Mutating a nanobody against immunity protein 10 from Yoonia maritima

Target sequence: MIANVVSTYAECGASYVSFANDNGQTHYVILSRSDEADAQDHALGLNGLYIEVNEQSNGSYDCLMSVSLDPKGATLAVANIAGTDEQNLLRIDIPPQVSGRAVALDGLRQICRAAGVPVRE

Starting nanobody (VHH): QVQLVESGGGLVQAGGSLRLSCAASGRTASILYMGWFRQAPGKEREFVAVVNTILGLTDYAHSVKGRFTISRDNAKNTVYLQMNSLKPEDTAVYYCAVAGPGILFLEADYWGQGTQVTVSS

In silico complex, binder last:
């Protein structure tokens, strides 16, 4: 996908990084992680790094395996997520003029580091 | 640990408009989706509209598309439901609901107390 809109958000115990096209926002990736998961969250498996792709029903915890960064953007290796290629890869291209590009990529690095997800550059 | 307070209900003539508000407080960092359900007397609670709090993506029940608009406050955890061209069949108690990462909005367990909307013919 081409991400013409990127954002980061962090508030007490929760972090979000998102990538979306601007064409009706029909293609997106949201990553989130919370340090404040309660006992119910843990019992339901709602802890760790969450990823959601294109629709709410296409989201899961602990399915992001690795991230590779290059000058054009990011490639995410994911499991059990629709919208990947035949190699379970999700490609995000971020044009160089996109506002907040560097901050969003740093947010991606930070959320992956906190979750123990390898980032290759 | 999220508190939801709905407001803006009332009595209105068919063809009229109302605007509902829902303010969330407490553990709001765990909210990814906010939206509305409604329940008419003797009927099951039904989905009305939802917004993704990070991307602003919206979805609507077929019966309200083109008449209702869900929106959010950029600064805080408040969502609005603008209801136009109201019909007597829109008469119901309207409930605000939220869902966090990994919880489908249609299966949300956290609800407000509701606000009554009555549309007279």
């Amino acid at each position: 996908m081409i991400a013409n809109v990127v954002s980061t958000y962090a508030e007490c115990g929760a972090s979000y990084v998102s990538f979306a096209n601007d064409n009706g926002q029909t293609h997106y990736v949201i990553l989130s992680r919370s340090d404040e998961a309660d006992a119910q969250d843990h019992a339901l498996g709602l802890n760790g790094l969450y990823i959601e792709v294109n629709e709410q029903s296409n989201g899961s915890y602990d399915c992001l395996m690795s991230v590779s960064l290059d000058p054009k953007g990011a490639t995410l290796a994911v499991a059990n997520i629709a919208g990947t290629d035949e190699q379970n890869l999700l490609r995000i291209d971020i044009p160089p003029q996109v506002s907040g590009r560097a901050v969003a990529l740093d947010g991606l690095r930070q959320i992956c580091r906190a979750a123990g997800v390898p980032v290759r550059e | 640990q999220v508190q939801l307070v709905e407001s803006g209900g009332g009595l209105v003539q068919a063809g009229g408009s109302l605007r509902l508000s829902c303010a969330a407080s407490g553990r709001t960092a765990s909210i990814l989706y906010m939206g509305w359900f409604r329940q008419a007397p003797g009927k099951e609670r039904e989905f009305v509209a939802v917004v993704n709090t990070i991307l602003g993506l919206t979805d609507y029940a077929h019966s309200v598309k083109g008449r209702f608009t869900i929106s959010r406050d950029n600064a805080k955890n408040t969502v609005y439901l603008q209801m136009n061209s109201l019909k007597p069949e829109d008469t119901a108690v309207y409930y605000c609901a939220v869902a966090g990462p990994g919880i489908l909005f249609l299966e949300a367990d956290y609800w407000g107390q509701g606000t009554q909307v009555t549309v007279s013919s």

The target is immunity protein 10 of a polymorphic toxin system, possibly just one domain of it. Numbering is sequential along each chain, not an antibody scheme. All structures and binding calls here are computed, and none has been checked by experiment.

The site is mostly a strand surface, with target Tyr16, Tyr28, Ile30, Tyr50, Glu52 and Tyr61, bordered by loops carrying Leu46 and Gln56 and by an acidic stretch containing Glu36, Asp38 and the helical Asp41. At the start, the binder's CDR1 reaches the acidic stretch, Tyr16 and Glu52. Its CDR2 lies against target Tyr16, Tyr28 and Ile30, and its CDR3 meets target Leu46, Tyr50, Gln56 and Tyr61.

1. As far as predicted binding goes, p.Ser30Arg in CDR1 is beneficial. The serine only grazes target Tyr16, whereas arginine forms a salt bridge with target Asp41 and hydrogen bonds to Ser34 and the backbone of Leu46. A long, positive side chain seems well matched to this acidic edge. Binder Ile54 and Leu55 also gain packing on target Tyr9 and Ser18, respectively. This variant becomes the running best.

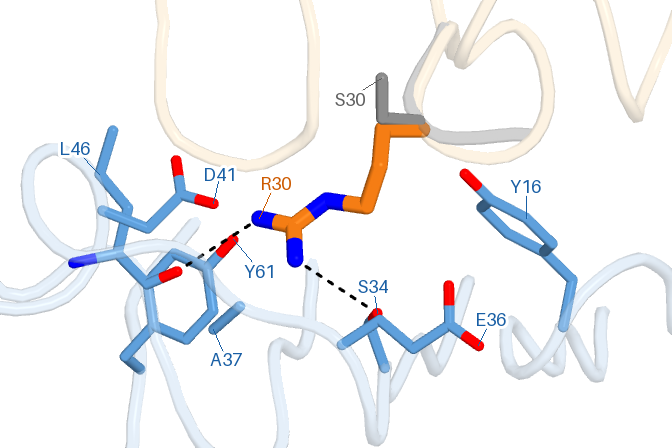
The p.Ser30Arg mutation, with the old side chain in gray, the new one in orange, and target residues including Ser34, Asp41 and Leu46 in blue. The close-ups each come from a single predicted structure, whose polar contacts are dashed; some don't hold up in repeat predictions, and the text doesn't count them.

2. When p.Leu106Glu is introduced in CDR3, the modelled complex is about as tight as before. Neither side chain keeps a lasting contact with the target, which probably explains why trading a hydrocarbon for a charge matters so little. Leu106 stays.

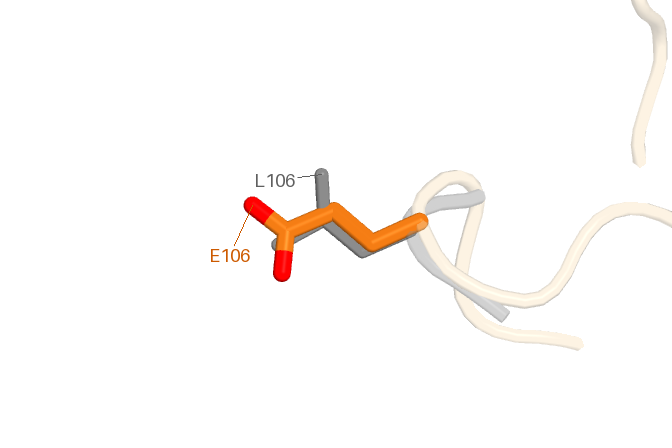
The p.Leu106Glu mutation, with no target residue near enough to draw.

3. p.Arg27Lys with p.Tyr33Ile, both in CDR1: a far worse predicted binder, with no reliable docking position. In the running best, binder Arg27 pairs with target Asp38 and hydrogen-bonds to the Glu36 backbone, while binder Tyr33 hydrogen-bonds to target Glu52 and rests against it and Gln56. Lysine keeps the charge but offers less hydrogen bonding than arginine, and isoleucine has neither ring nor hydroxyl. Either could be responsible, and both are dropped.

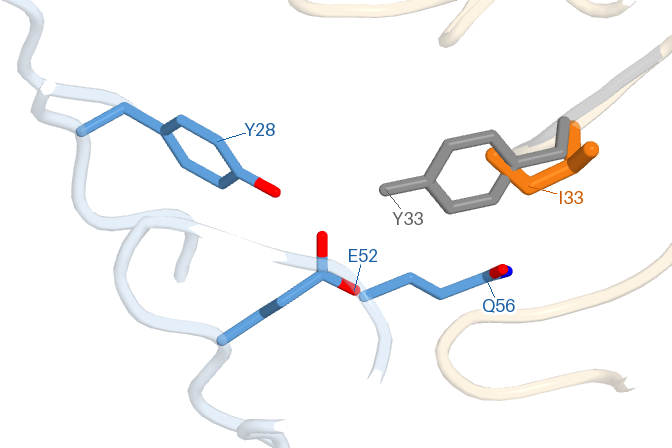
The p.Tyr33Ile mutation beside target Tyr28, Glu52 and Gln56, with the variant overlaid on the earlier design's pose.

4. Predicted binding after p.Arg30Ala is worse than that of the running best. The links to target Ser34, Asp41 and Leu46 disappear, leaving only a brush with Tyr16, much as with the original serine. That supports the idea that the arginine side chain itself does the work, and it is kept.

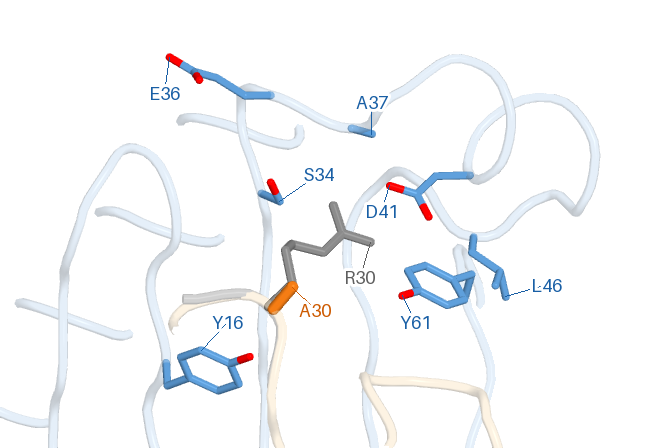
The p.Arg30Ala mutation among target Tyr16, Ser34, Asp41 and Leu46.

5. Here is the call for p.Arg30Glu: predicted binding is down. Glutamate still hydrogen-bonds to target Ser34 and packs against it, but it loses the bond to the Leu46 backbone and puts a negative charge near Asp41. Reach and polarity are apparently not enough when the charge is reversed. Arg30 remains.

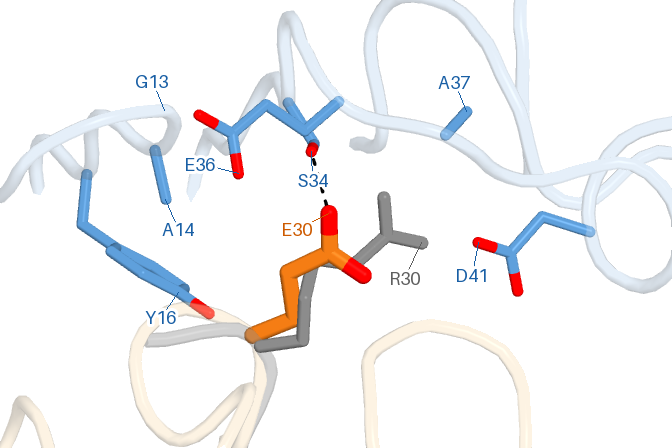
The p.Arg30Glu mutation near target Ser34, Glu36 and Asp41.

6. For binding the target, p.Asn52Leu in CDR2 together with p.Gly102Trp in CDR3 is predicted to be strongly detrimental. Binder Asn52 only skims target Ile30 and Glu52, and leucine packs properly on target Tyr28 and Ile30. The glycine lies lightly against target Leu46, Tyr50 and Tyr61, while tryptophan just grazes Leu46. Some contacts appear elsewhere, but binder Pro101 loses its backbone bond to target Tyr61, binder Ile103 leaves target Leu46, and binder Ile54 leaves target Tyr9. The bulky tryptophan may displace CDR3, though the pair cannot separate the effects. Neither is kept.

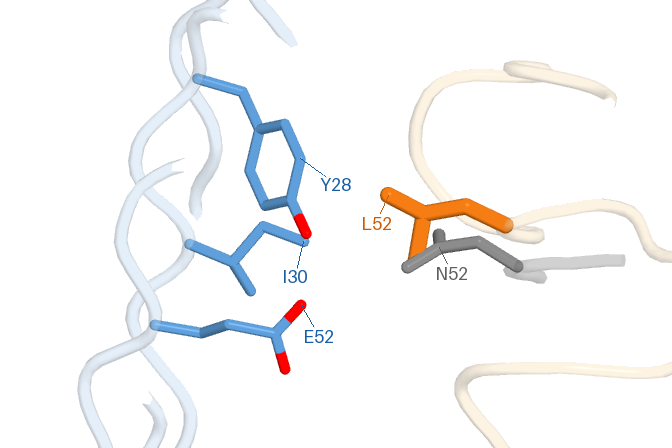
The p.Asn52Leu mutation beside target Tyr28, Ile30 and Glu52.

7. When p.Ile103Val is introduced in CDR3, the predicted complex is essentially no different in strength. The shorter valine gives up packing on target Leu46 but retains the backbone hydrogen bond to target Gln56. That packing therefore looks dispensable here. The running best keeps Ile103.

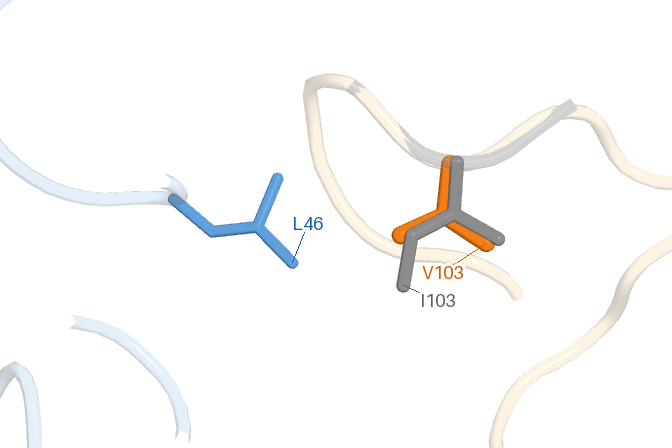
The p.Ile103Val mutation next to target Leu46.

8. p.Gly100Gln in CDR3: a better predicted binder. Glycine has no persistent target contact, but glutamine reaches across to pack on target Leu46 and hydrogen-bond to Asp41. Its methylenes suit the leucine and its amide can donate to the carboxylate, so it plausibly makes use of empty space. Gln100 joins Arg30 in the running best.

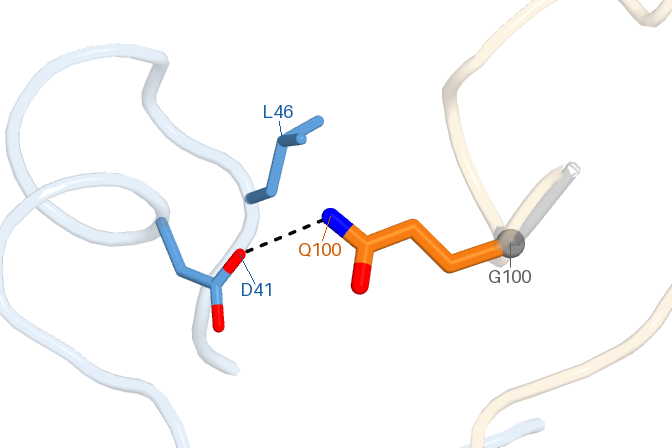
The p.Gly100Gln mutation with target Asp41 and Leu46.

9. Modelled binding after p.Arg27Ser in CDR1 and p.Pro101Ile in CDR3 is far worse than that of the running best, and no trustworthy pose emerges. Serine lacks the charge and reach that binder Arg27 uses at target Asp38 and Glu36. Isoleucine removes the rigid ring of binder Pro101, which sits on target Tyr50 while its backbone bonds to Tyr61. Both far-reaching failures to dock so far involve Arg27, but each includes a second mutation, so its share is uncertain. The pair is discarded.

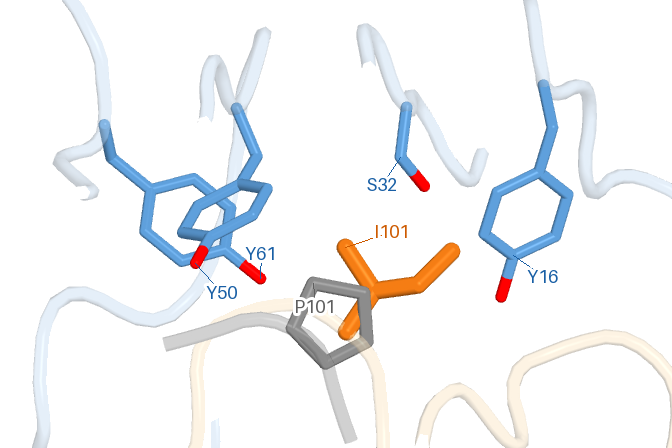
The p.Pro101Ile mutation near target Tyr16, Ser32, Tyr50 and Tyr61, with the variant overlaid on the earlier design's pose.

10. The call for p.Gly102Val is that predicted binding is sharply down. Valine loses even the light touch that glycine has on target Leu46, Tyr50 and Tyr61. Binder Leu32 and Ile54 find new packing, but binder Arg27 loses its salt bridge to target Asp38, and binder Ala29 lets go of target Glu11 and Tyr16. I infer that CDR3 needs glycine's small size or backbone freedom to seat the whole binder, which would also fit the tryptophan variant. Gly102 stays.

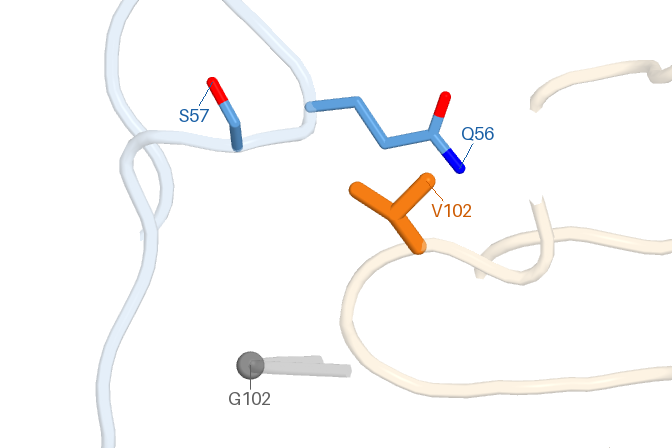
The p.Gly102Val mutation with target Gln56 and Ser57, the old binder overlaid on the new pose.

11. As far as modelled binding goes, p.Pro101Met is detrimental. Locally it looks fine: methionine keeps the packing on target Tyr50 and the backbone bond to Tyr61, and adds target Ser32. However, despite other new packing, binder Ala29 loses target Glu11 and Tyr16, and binder Leu32 also leaves Tyr16. A longer, more flexible residue may shift the binder at the expense of CDR1. Proline is retained.

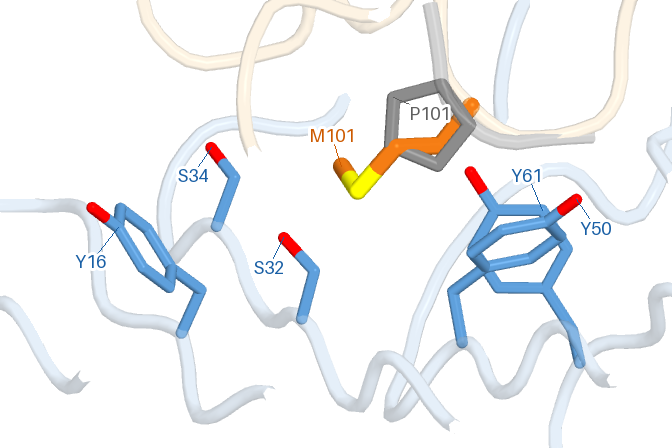
The p.Pro101Met mutation among target Tyr16, Ser32, Tyr50 and Tyr61.

12. When p.Phe105Asn is introduced in CDR3, the complex is predicted to be much weaker. Phenylalanine's contact is a backbone hydrogen bond to target Gln56, which fades to a faint touch with asparagine. Binder Ala29, Leu32 and Ile54 also lose packing on target Glu11, Tyr16 and Tyr9, respectively. Asparagine could make the same backbone bond, so the contacts alone do not explain this, but the ring may support the loop's shape. Phe105 stays.

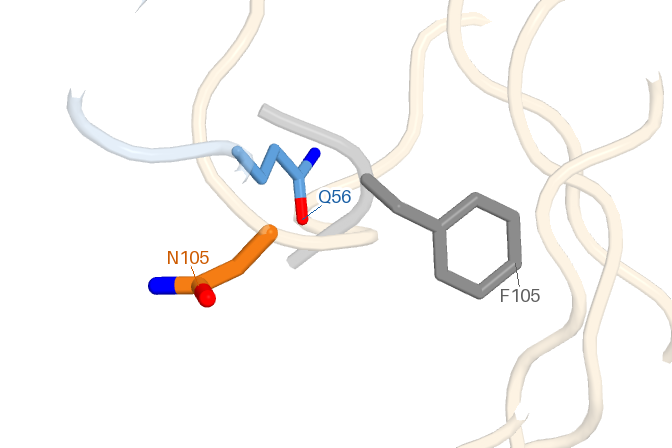
The p.Phe105Asn mutation beside target Gln56.

13. p.Tyr33His: a worse predicted binder. Histidine still packs on target Gln56 and now hydrogen-bonds to it, but tyrosine's bond and packing with target Glu52 are gone. The shorter side chain probably cannot reach that carboxylate, and the new bond does not appear to compensate. The mutation is not carried forward.

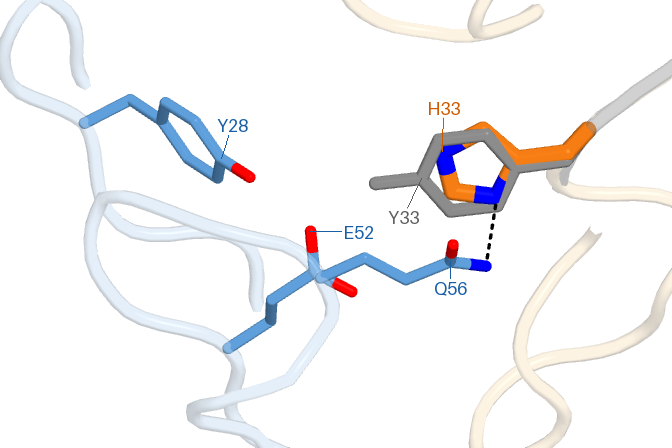
The p.Tyr33His mutation with target Tyr28, Glu52 and Gln56.

14. Expected binding after p.Tyr33Arg and p.Leu104Ile is on par with that of the running best. Arginine replaces tyrosine's hydrogen bond to target Glu52 with a salt bridge and still lies against Gln56. In CDR3, isoleucine packs on target Gln56 and Ser57 just as leucine does. Binder Thr28 gains a hydrogen bond to target Glu11, while binder Ile103 loses its backbone bond to Gln56. This fits a need for position 33 to reach target Glu52, although the two mutations could offset each other. Neither is adopted.

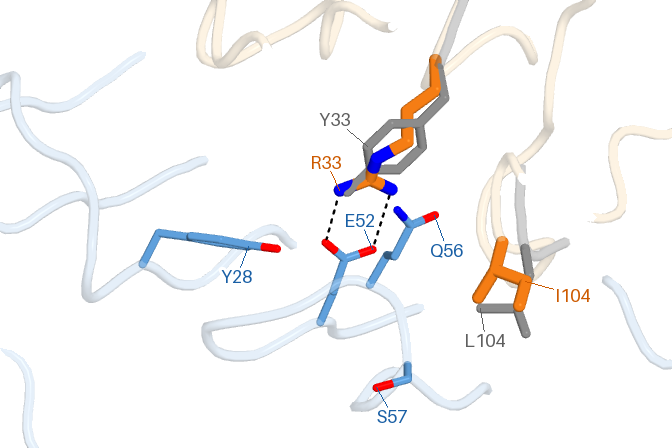
The p.Tyr33Arg and p.Leu104Ile mutations with target Tyr28, Glu52, Gln56 and Ser57.

15. Here is the call for p.Leu55Ile in CDR2 with p.Leu106Glu in CDR3: predicted binding is up. Isoleucine covers the same hydrophobic patch as leucine, target Tyr28 and Ile30, and position 106 still makes no lasting contact. Binder Thr28 gains a bond to target Glu11, but it also does so in variant 14 without a net benefit, so the contacts leave the gain largely unexplained. Since p.Leu106Glu is neutral in variant 2, a better fit of isoleucine is plausible, but it is not tested alone. Both mutations enter the running best.

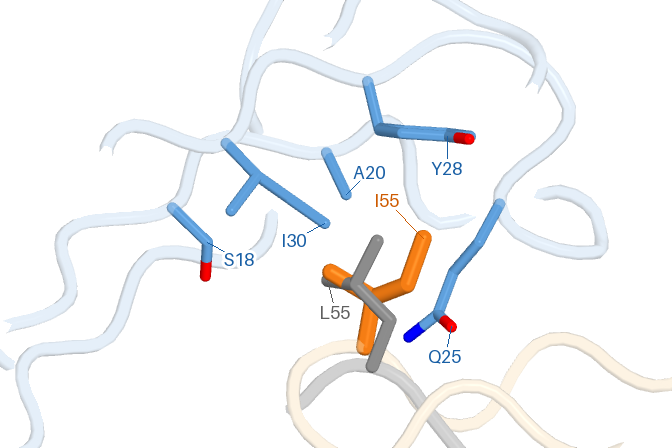
The p.Leu55Ile mutation near target Ser18, Ala20, Gln25, Tyr28 and Ile30.

16. For binding the target, p.Asn52Phe is predicted to be strongly detrimental. The ring packs on target Tyr28 and Gln56, where asparagine only skims target Ile30 and Glu52. Meanwhile, binder Tyr33 loses a hydrogen bond to target Tyr28, and binder Thr28 and Ala29 both lose target Glu11. As with the leucine variant, extra hydrophobic packing here comes with losses elsewhere, perhaps because the bulk pushes the binder out of register. Asn52 stays.

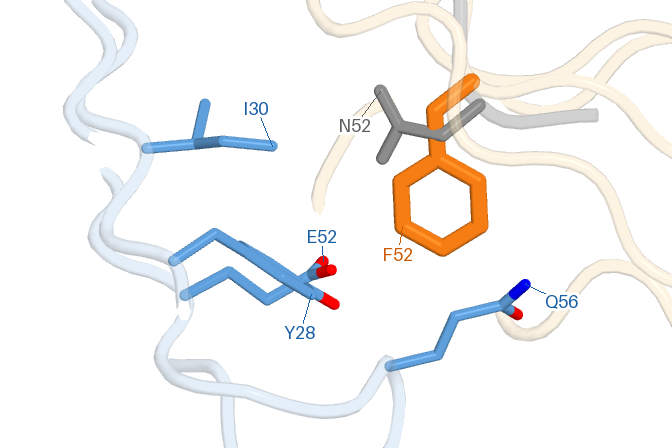
The p.Asn52Phe mutation among target Tyr28, Ile30, Glu52 and Gln56.

The best design overall is variant 15, carrying p.Ser30Arg, p.Leu55Ile, p.Gly100Gln and p.Leu106Glu. It is predicted to bind far better than the starting nanobody, with a confidently modelled interface.

Final sequence: QVQLVESGGGLVQAGGSLRLSCAASGRTARILYMGWFRQAPGKEREFVAVVNTIIGLTDYAHSVKGRFTISRDNAKNTVYLQMNSLKPEDTAVYYCAVAQPGILFEEADYWGQGTQVTVSS

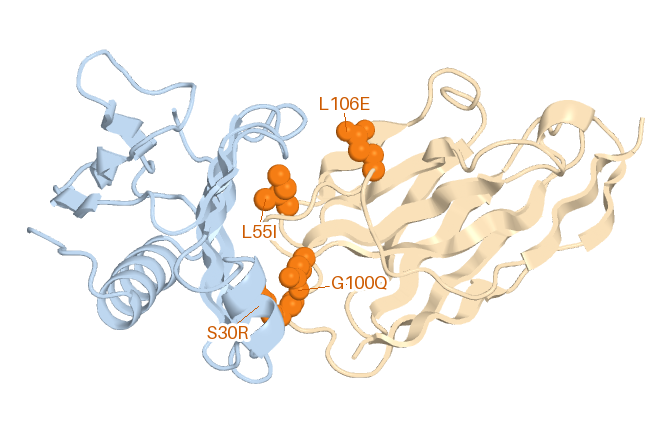
The whole final complex, with the target in pale blue, the binder in pale orange, and side chains that differ from the start as orange spheres.

So what does this target want? The predictions favor positive charge facing its acidic edge. The clearest case is binder Arg30 at target Asp41, where serine, alanine and glutamate all do less well. Binder Arg27 at target Asp38 looks worth keeping, though it is never changed alone. Binder position 33 seems to need a long hydrogen-bond donor that reaches target Glu52, meaning tyrosine or possibly arginine. Binder Thr28 and Ala29 hold target Glu11, with Ala29 also bonding to Tyr16.

In CDR2, the models favor branched hydrophobic side chains, with Ile54 on target Tyr9 and Tyr16 and Ile55 on target Tyr28 and Ile30. In CDR3, they favor Gln100 against target Leu46, a contact that persists in the final model while its bond to Asp41 does not. They also favor keeping Pro101, Gly102 and Phe105, in a loop whose backbone bonds to target Tyr61 and Gln56. Binder positions 103 and 106, and probably 104, tolerate the substitutions tried.

The things to avoid, by these predictions, are negative charge beside target Asp41, large hydrophobic residues at binder position 52, added bulk at 102, and a small polar residue at 105. New local packing is a poor trade when CDR1 loses its hold on target Glu11 and Tyr16.